# Refining a minibinder against a putative pterin-4-alpha-carbinolamine dehydratase

The surface covered on this target, a putative bacterial pterin-4-alpha-carbinolamine dehydratase, spans one face of a helix, a neighboring strand and a histidine-rich region beside them. The 85-residue helical binder lies across it, mainly through its second and third helices.

Target sequence: MPRLDEQRIAELLAGLEGWQRQGDAIVKEFRCGDFSGSVRFVARVAEVADQLNHHPDVEISWDRVRLSLTTHSQGGLTERDFELARRIDELAAE

Starting binder: DEEEEENLTEEEKEEVEEFERGLKALQKLYLEKFKEYREEGLSKEEARKRIEKVIKRLIKNIKQNPRQLREMKKVFKEVYEEMAR

This is the structural model for those sequences.
Amino acid sequence: MPRLDEQRIAELLAGLEGWQRQGDAIVKEFRCGDFSGSVRFVARVAEVADQLNHHPDVEISWDRVRLSLTTHSQGGLTERDFELARRIDELAAE
Amino acid sequence: DEEEEENLTEEEKEEVEEFERGLKALQKLYLEKFKEYREEGLSKEEARKRIEKVIKRLIKNIKQNPRQLREMKKVFKEVYEEMAR
């Protein structure tokens, strides 16, 4: 899957809430209540990532989870990153 | 350690089980990230260092619950062992 150009990235990012561009990645922070909540949220994210065969970079700081999405093999953002972002937002809304 | 678990309510037991499932999911996720780094050309040592840094930071953030800390260390010891193979 090819790396997206800037116009396409802007279009896809405009369709999301709370994701922000940081270099070659998009990043969002989620509040999960406590550390156990953070771990449970990431477990659900991991299930979706396995289904899509595309995994986020994950950082947990107590009750906060920071997800960073990029396609490492392409050195930037692809459609797969935005598909994963949409699926993660669906999980967070449940 | 195990004795404390015997005094848990059903709700607390469910929370413990969910936490442990979450740790297993993290274990798998970090092993998948290790594979991705290796496929991108990082050496075994370089890929291991990236994963170890993230795990050490995670462990540093969980200092108030000795049971959770022990279980987390056990689960991530398996990650270290797998990365060494």

All structures and binding effects described here, however believable, are computed rather than measured. Each design is made from, and compared with, the best one so far, called the working design. Substitutions are always in the binder, and target residues are identified as such.

## 1. Leu42→Met

With Leu42→Met, in the loop after helix 2, predicted affinity increases. Neither side chain makes a lasting target contact at this stage, although binder Asn61 gains packing against target Ser61 and Trp62. The benefit may therefore be indirect. Met42 enters the working design.

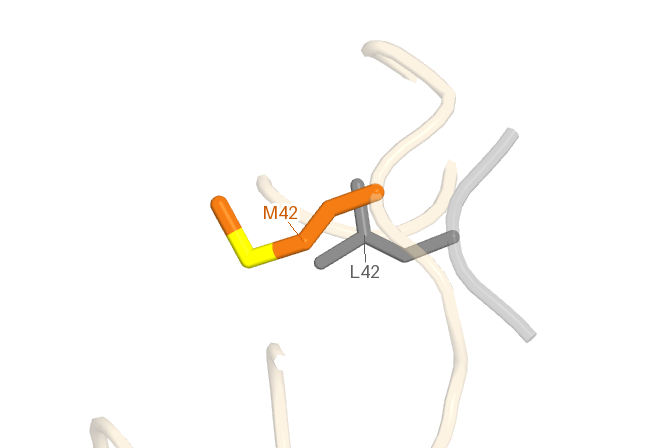
Leu42→Met is shown with the old side chain in gray and the new in orange; target residues, blue in close-ups, are too distant to appear here. Dashes in these pictures mark polar contacts in a single prediction; the discussion ignores those that don't recur across predictions.

## 2. Glu18→Val

Glu18→Val, in helix 2, leaves predicted affinity about the same. Glutamate both packs against target Arg40 and forms a salt bridge with it, whereas valine keeps only the packing. The charge pair seems to add little net benefit. The working design retains Glu18.

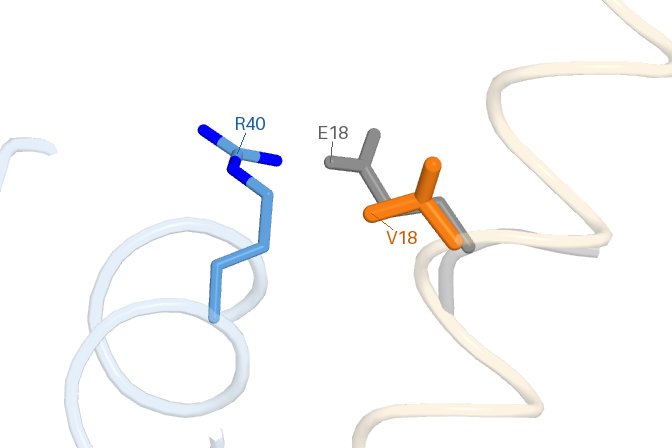
Glu18→Val is shown beside target Arg40.

## 3. Glu18→Gln

The predicted effect of Glu18→Gln is essentially neutral. Glutamine, similar in shape but uncharged, only grazes target Arg40. Together with the valine result, this suggests that neither the salt bridge nor close packing is essential here. Glu18 stays.

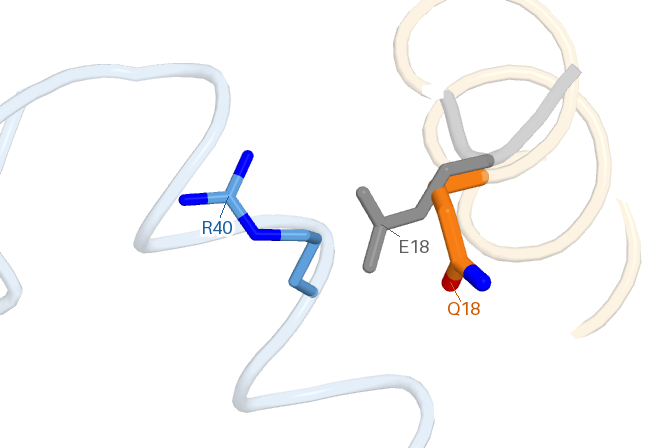
Glu18→Gln is shown beside target Arg40.

## 4. Gly22→Asn + Arg57→Asn

Gly22→Asn + Arg57→Asn is favored by the calculation. In helix 2, Gly22 scarcely reaches target Val39 and Ala43, while asparagine rests against both and against target Arg40. In helix 3, position 57 gives up a marginal contact with target Glu59. Binder Lys33 also loses packing with target Asp57 and a hydrogen bond to target His72.

Filling the space over the target helix is a plausible source of the gain, but neither substitution is tested alone. Both are carried forward.

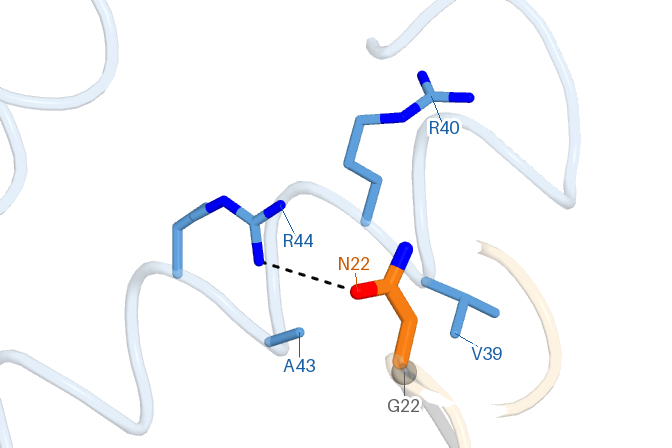
Gly22→Asn is shown with target Val39, Arg40, Ala43 and Arg44.

## 5. Arg50→Lys

Arg50→Lys, in helix 3, is computed to be favorable. Arginine brushes target His72, and lysine, which preserves the positive charge, has no stable partner in this model. Binder Lys33 regains its packing against target Asp57, which may contribute, though the contacts offer no firm explanation. Lys50 is adopted.

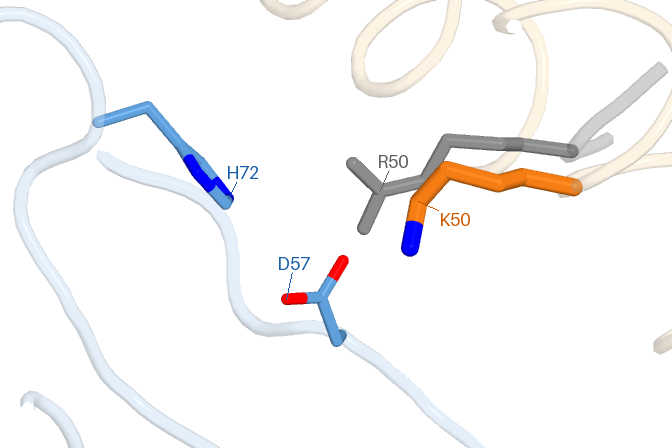
Arg50→Lys is shown with target Asp57 and His72.

## 6. Asn22→Met + Tyr37→Leu + Ile62→Leu

With Asn22→Met + Tyr37→Leu + Ile62→Leu, predicted affinity decreases sharply. Met22 keeps target Val39 but trades target Arg40 and Ala43 for Phe35. Leu37, in helix 2, stays against target His72 but lacks tyrosine's hydrogen bond to target Asp57. Leu62, in helix 3, touches target Trp62 as well as Phe35.

Although binder Glu36 gains target His54, several contacts along the target helix disappear: binder Phe19 with Val39, binder Ala25 with Ala43, and binder Gln68 with Ser36. The binder may sit less well on that helix, but no single substitution can be blamed. None is kept.

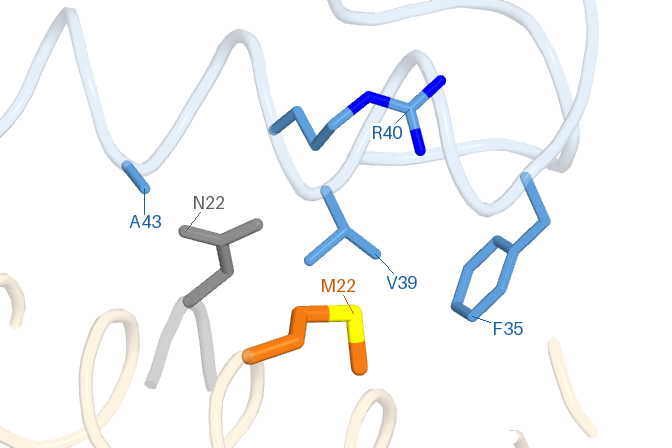
Asn22→Met is shown with target Phe35, Val39, Arg40 and Ala43.

## 7. Ile62→Gly

The design carrying Ile62→Gly is superior by the score. Removing the side chain nearly abolishes its contact with target Phe35, while binder Leu26 gains packing against target Val39. Less bulk here may let helix 2 settle more snugly, outweighing the usual cost of glycine in a helix. Gly62 joins the working design.

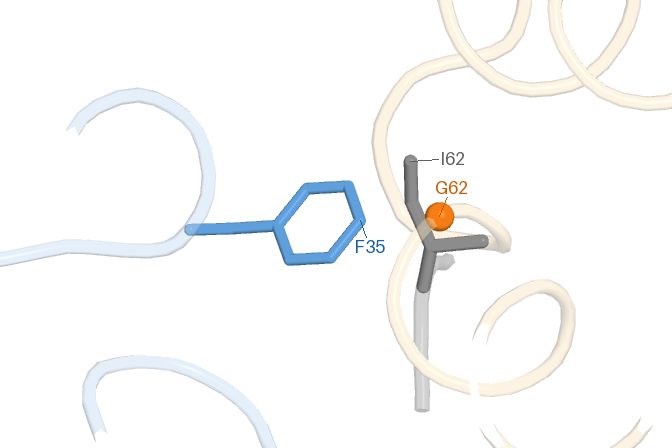
Ile62→Gly is shown beside target Phe35.

## 8. Asn61→Val

Asn61→Val, in helix 3, has a negative predicted effect. Asparagine lies against target Phe35, Ser61 and Trp62 and hydrogen-bonds to the Trp62 backbone. Valine keeps the aromatic neighbors but loses the serine contact and the bond, and binder Leu26 parts from target Val39. An amide able to pair with the backbone probably suits this spot better than a branched hydrocarbon. Asn61 remains.

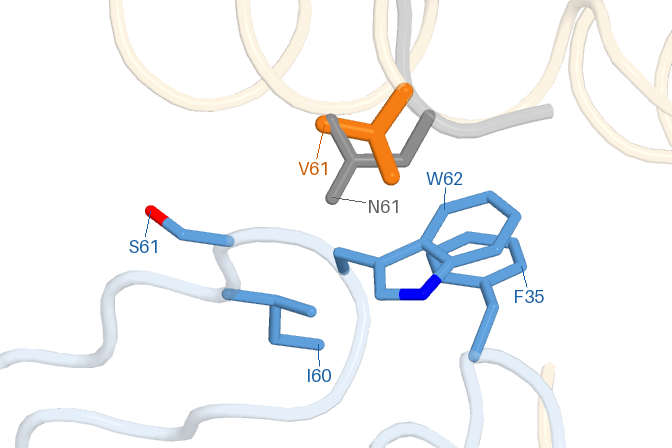
Asn61→Val is shown with target Phe35, Ile60, Ser61 and Trp62.

## 9. Glu5→Phe + Tyr37→Leu + Gln68→Arg

For Glu5→Phe + Tyr37→Leu + Gln68→Arg, the predicted effect is positive. Position 5, in helix 1, has no persistent target contact before or after. Leu37 gives up the hydrogen bond to target Asp57 and only skims target His72. Arg68, in helix 4, hydrogen-bonds to target Ser36 as glutamine does.

Elsewhere, binder Leu26 reaches target Ala43 and binder Glu36 bonds to target His54, although binder Glu32 approaches the like-charged target Asp50. The gain cannot be assigned to one substitution, but it shows that Leu37, also present in design 6, can be accommodated. All three are carried forward.

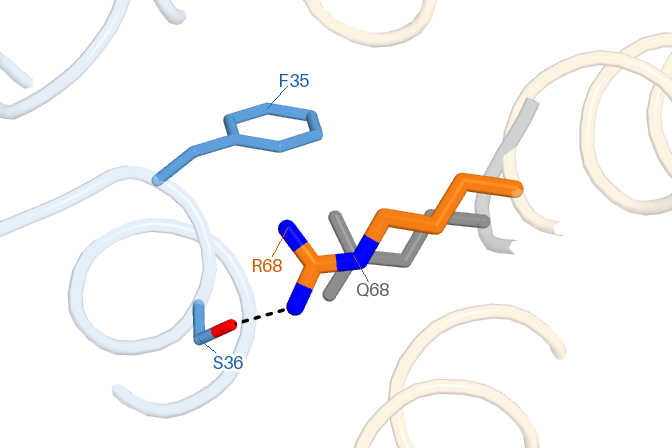
Gln68→Arg is shown with target Phe35 and Ser36.

## 10. Glu40→Asp

Glu40→Asp, at the end of helix 2, makes no appreciable difference to predicted affinity. The shorter acid still packs against target His72 and Ser73 but no longer hydrogen-bonds to their backbone. Those bonds appear dispensable, perhaps because water can replace them. The working design keeps Glu40.

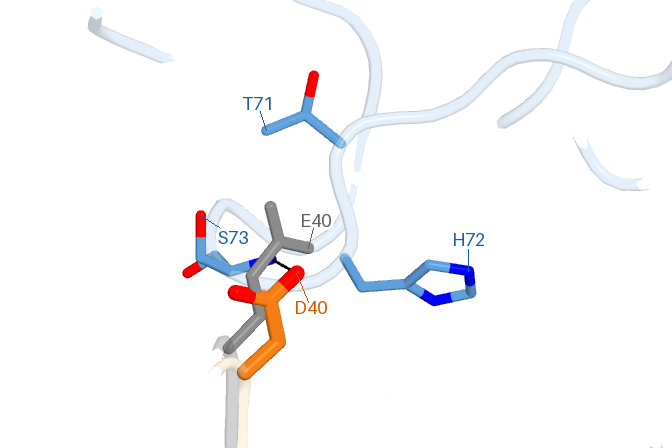
Glu40→Asp is shown with target Thr71, His72 and Ser73.

## 11. Leu26→Phe + Glu36→Leu

Leu26→Phe + Glu36→Leu, both in helix 2, is strongly disfavored by the calculation. In the working design, Leu26 sits on target Val39, Val42 and Ala43, while Glu36 hydrogen-bonds to target His54 and His55. The variant cannot be placed reliably on the target, so its contacts are unknown. Added bulk at one site and lost hydrogen bonding at the other could both contribute. The pair is discarded.

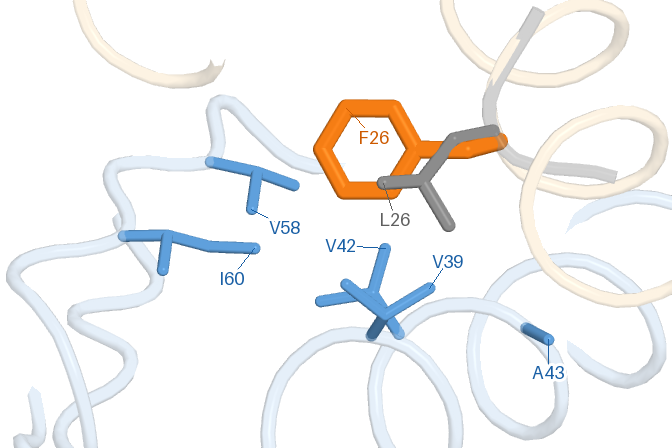
Leu26→Phe is shown with target Val39, Val42, Ala43, Val58 and Ile60.

## 12. Phe19→Asn

With Phe19→Asn, in helix 2, predicted affinity decreases greatly. The phenyl ring covers target Phe35 and Val39, whereas the small, polar asparagine holds no regular contact. Binder Arg68 comes to lie against target Phe35, but apparently cannot replace the lost hydrophobic packing. Phe19 is retained.

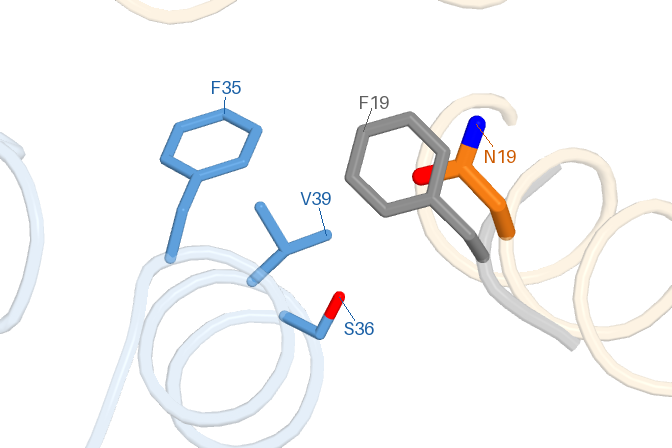
Phe19→Asn is shown with target Phe35, Ser36 and Val39.

## 13. Glu32→Lys + Lys33→Arg

Glu32→Lys + Lys33→Arg, in helix 2, is computed to be about neutral. Lys32 turns a like-charge encounter with target Asp50 into a salt bridge. Arg33 preserves the bridge to target Asp57 and the bond to the backbone of target His55, but leaves target Pro56.

Meanwhile, binder Lys28 loses its own bridge to target Asp50, binder Leu26 leaves target Ala43, and binder Glu36 loses its bond to target His54. The new charge pair may simply replace an existing one. The working design is unchanged.

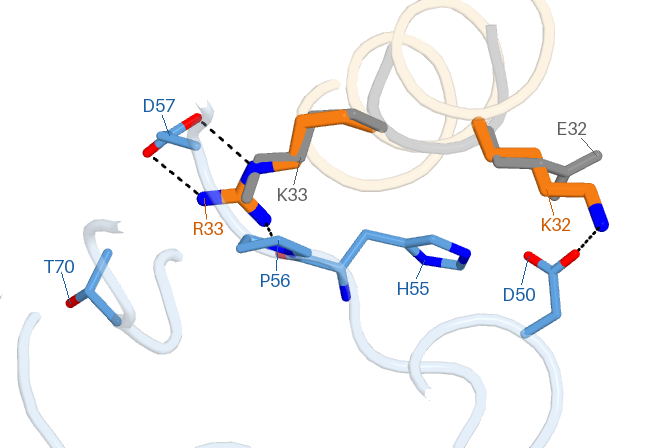
Glu32→Lys + Lys33→Arg is shown with target Asp50, His55, Pro56, Asp57 and Thr70.

## 14. Leu26→Gly

The design with Leu26→Gly is far inferior by the score. Leucine's packing against target Val39, Val42 and Ala43 shrinks to a faint contact with Val42. Glycine probably leaves a hydrophobic gap and may also loosen helix 2. New contacts from binder Leu29 to target Val45 and binder Gln64 to target Trp62 do not compensate, and Leu26 stays.

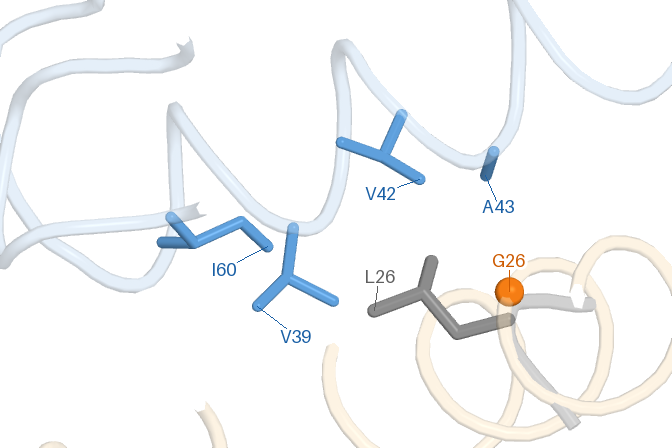
Leu26→Gly is shown with target Val39, Val42, Ala43 and Ile60.

## 15. Lys33→Arg + Met42→Leu + Lys50→Glu

Lys33→Arg + Met42→Leu + Lys50→Glu has a strongly negative predicted effect. By this stage, the working design has Met42 against target His72 and Lys50 in a salt bridge with target Asp57. Leu42 hardly reaches the histidine, and Glu50 loses the bridge. Arg33 keeps its own bridge to target Asp57 but loses target His55 and Pro56.

Placing an acid near target Asp57 is a plausible cost, especially as Arg33 is tolerated in design 13, but the effects are not separated. None is adopted.

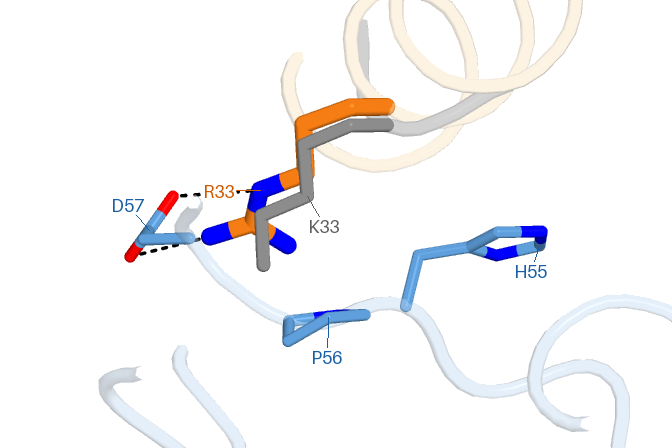
Lys33→Arg is shown with target His55, Pro56 and Asp57.

## 16. Glu32→Lys + Lys50→Leu + Met72→Ala

Glu32→Lys + Lys50→Leu + Met72→Ala is computed to be highly unfavorable. Lys32 again pairs with target Asp50 as binder Lys28 lets go. Uncharged Leu50 cannot bridge to target Asp57, and Ala72, in helix 4, loses methionine's packing against target Phe35. Since Lys32 also appears in a neutral design, the other two substitutions are likelier causes, though neither is isolated. All three are set aside.

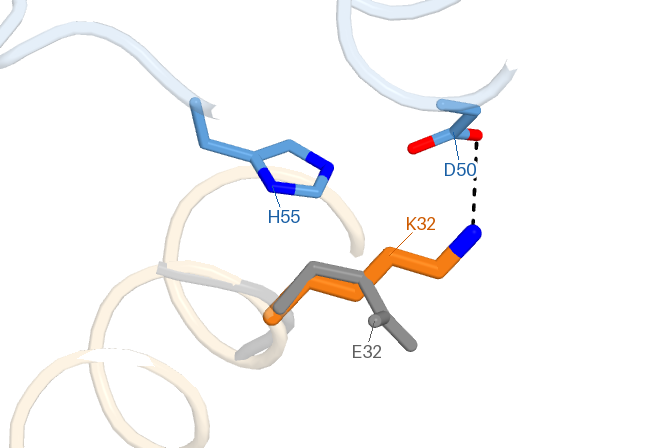
Glu32→Lys is shown with target Asp50 and His55.

## 17. Leu26→Phe

Leu26→Phe on its own is disfavored by the calculation. The ring keeps target Val39 and Val42 but exchanges target Ala43 for Ile60. Binder Asn57 and Asn61 also gain contacts with that isoleucine. However, binder Leu29 and Tyr30 lose their packing and backbone hydrogen bond, respectively, with target Val58, and binder Lys33 leaves target Pro56.

The larger ring seems to shift helix 2 along the target strand. The steeper decline in design 11 suggests that Glu36→Leu adds a cost there. Leu26 is kept.

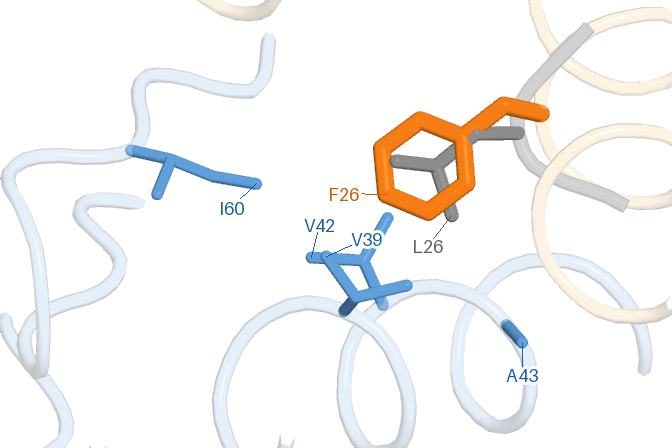
Leu26→Phe is shown with target Val39, Val42, Ala43 and Ile60.

## 18. Gly41→Arg

With Gly41→Arg, in the loop after helix 2, predicted affinity decreases steeply. Glycine only brushes target His72 and arginine finds no lasting partner, so local contacts explain little. Farther away, binder Leu29 and Tyr30 lose target Val58, and binder Lys33 loses target Pro56. Glycine may permit a turn that positions the helix, a geometry less accessible to arginine. Gly41 remains.

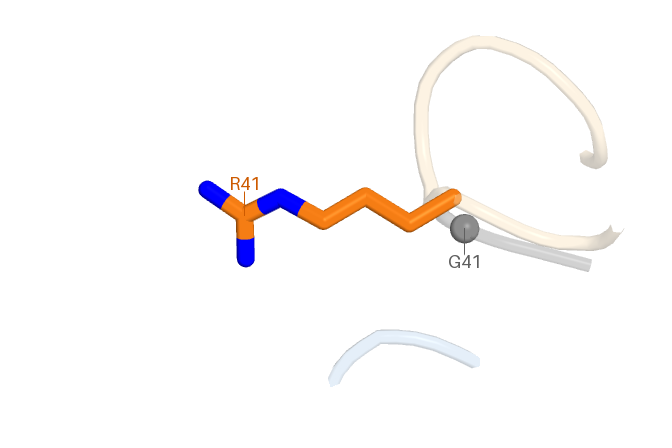
Gly41→Arg is shown with no target residue near enough to draw.

## The resulting binder

Design 9 is the best overall, far superior to the start by the score, and its interface is predicted with confidence. It carries Glu5→Phe + Gly22→Asn + Tyr37→Leu + Leu42→Met + Arg50→Lys + Arg57→Asn + Ile62→Gly + Gln68→Arg.

Final binder: DEEEFENLTEEEKEEVEEFERNLKALQKLYLEKFKELREEGMSKEEARKKIEKVIKNLIKNGKQNPRRLREMKKVFKEVYEEMAR

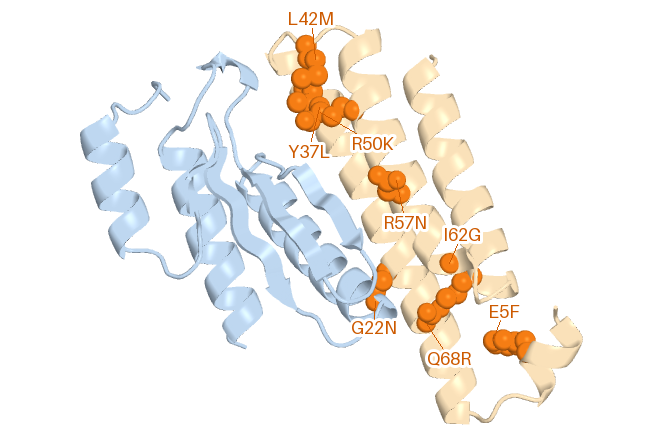
The whole final complex is shown with the target in pale blue, the binder in pale orange and side chains that differ from the start as orange spheres.

## What this target wants from a binder

The predictions favor closely fitted hydrophobic side chains over the target helix. Binder Phe19 covers target Phe35 and Val39, and binder Leu26 covers target Val39, Val42 and Ala43, where leucine is preferred to both glycine and phenylalanine. Binder Asn22, Ala25, Leu29, Leu58 and Met72 extend the modelled packing, although their individual contributions are untested.

Around this core, the calculation favors polar partners. Binder Asn61 bonds to the backbone of target Trp62 and is preferred to valine. On less direct evidence, Glu36 suits target His54 and His55, and positive charges at binder positions 33 and 50 suit target Asp57. Methionine at binder position 42 and glycine at 41 and 62 are also favored, possibly for how they seat the helices.

The predictions argue against stripping hydrophobic bulk from binder positions 19 and 26, enlarging 26, or placing arginine at 41, and more tentatively against removing the positive charge at 50. They are largely indifferent to the salt bridge of binder Glu18 and the hydrogen bonds of binder Glu40, so an attractive contact in a model need not add predicted affinity.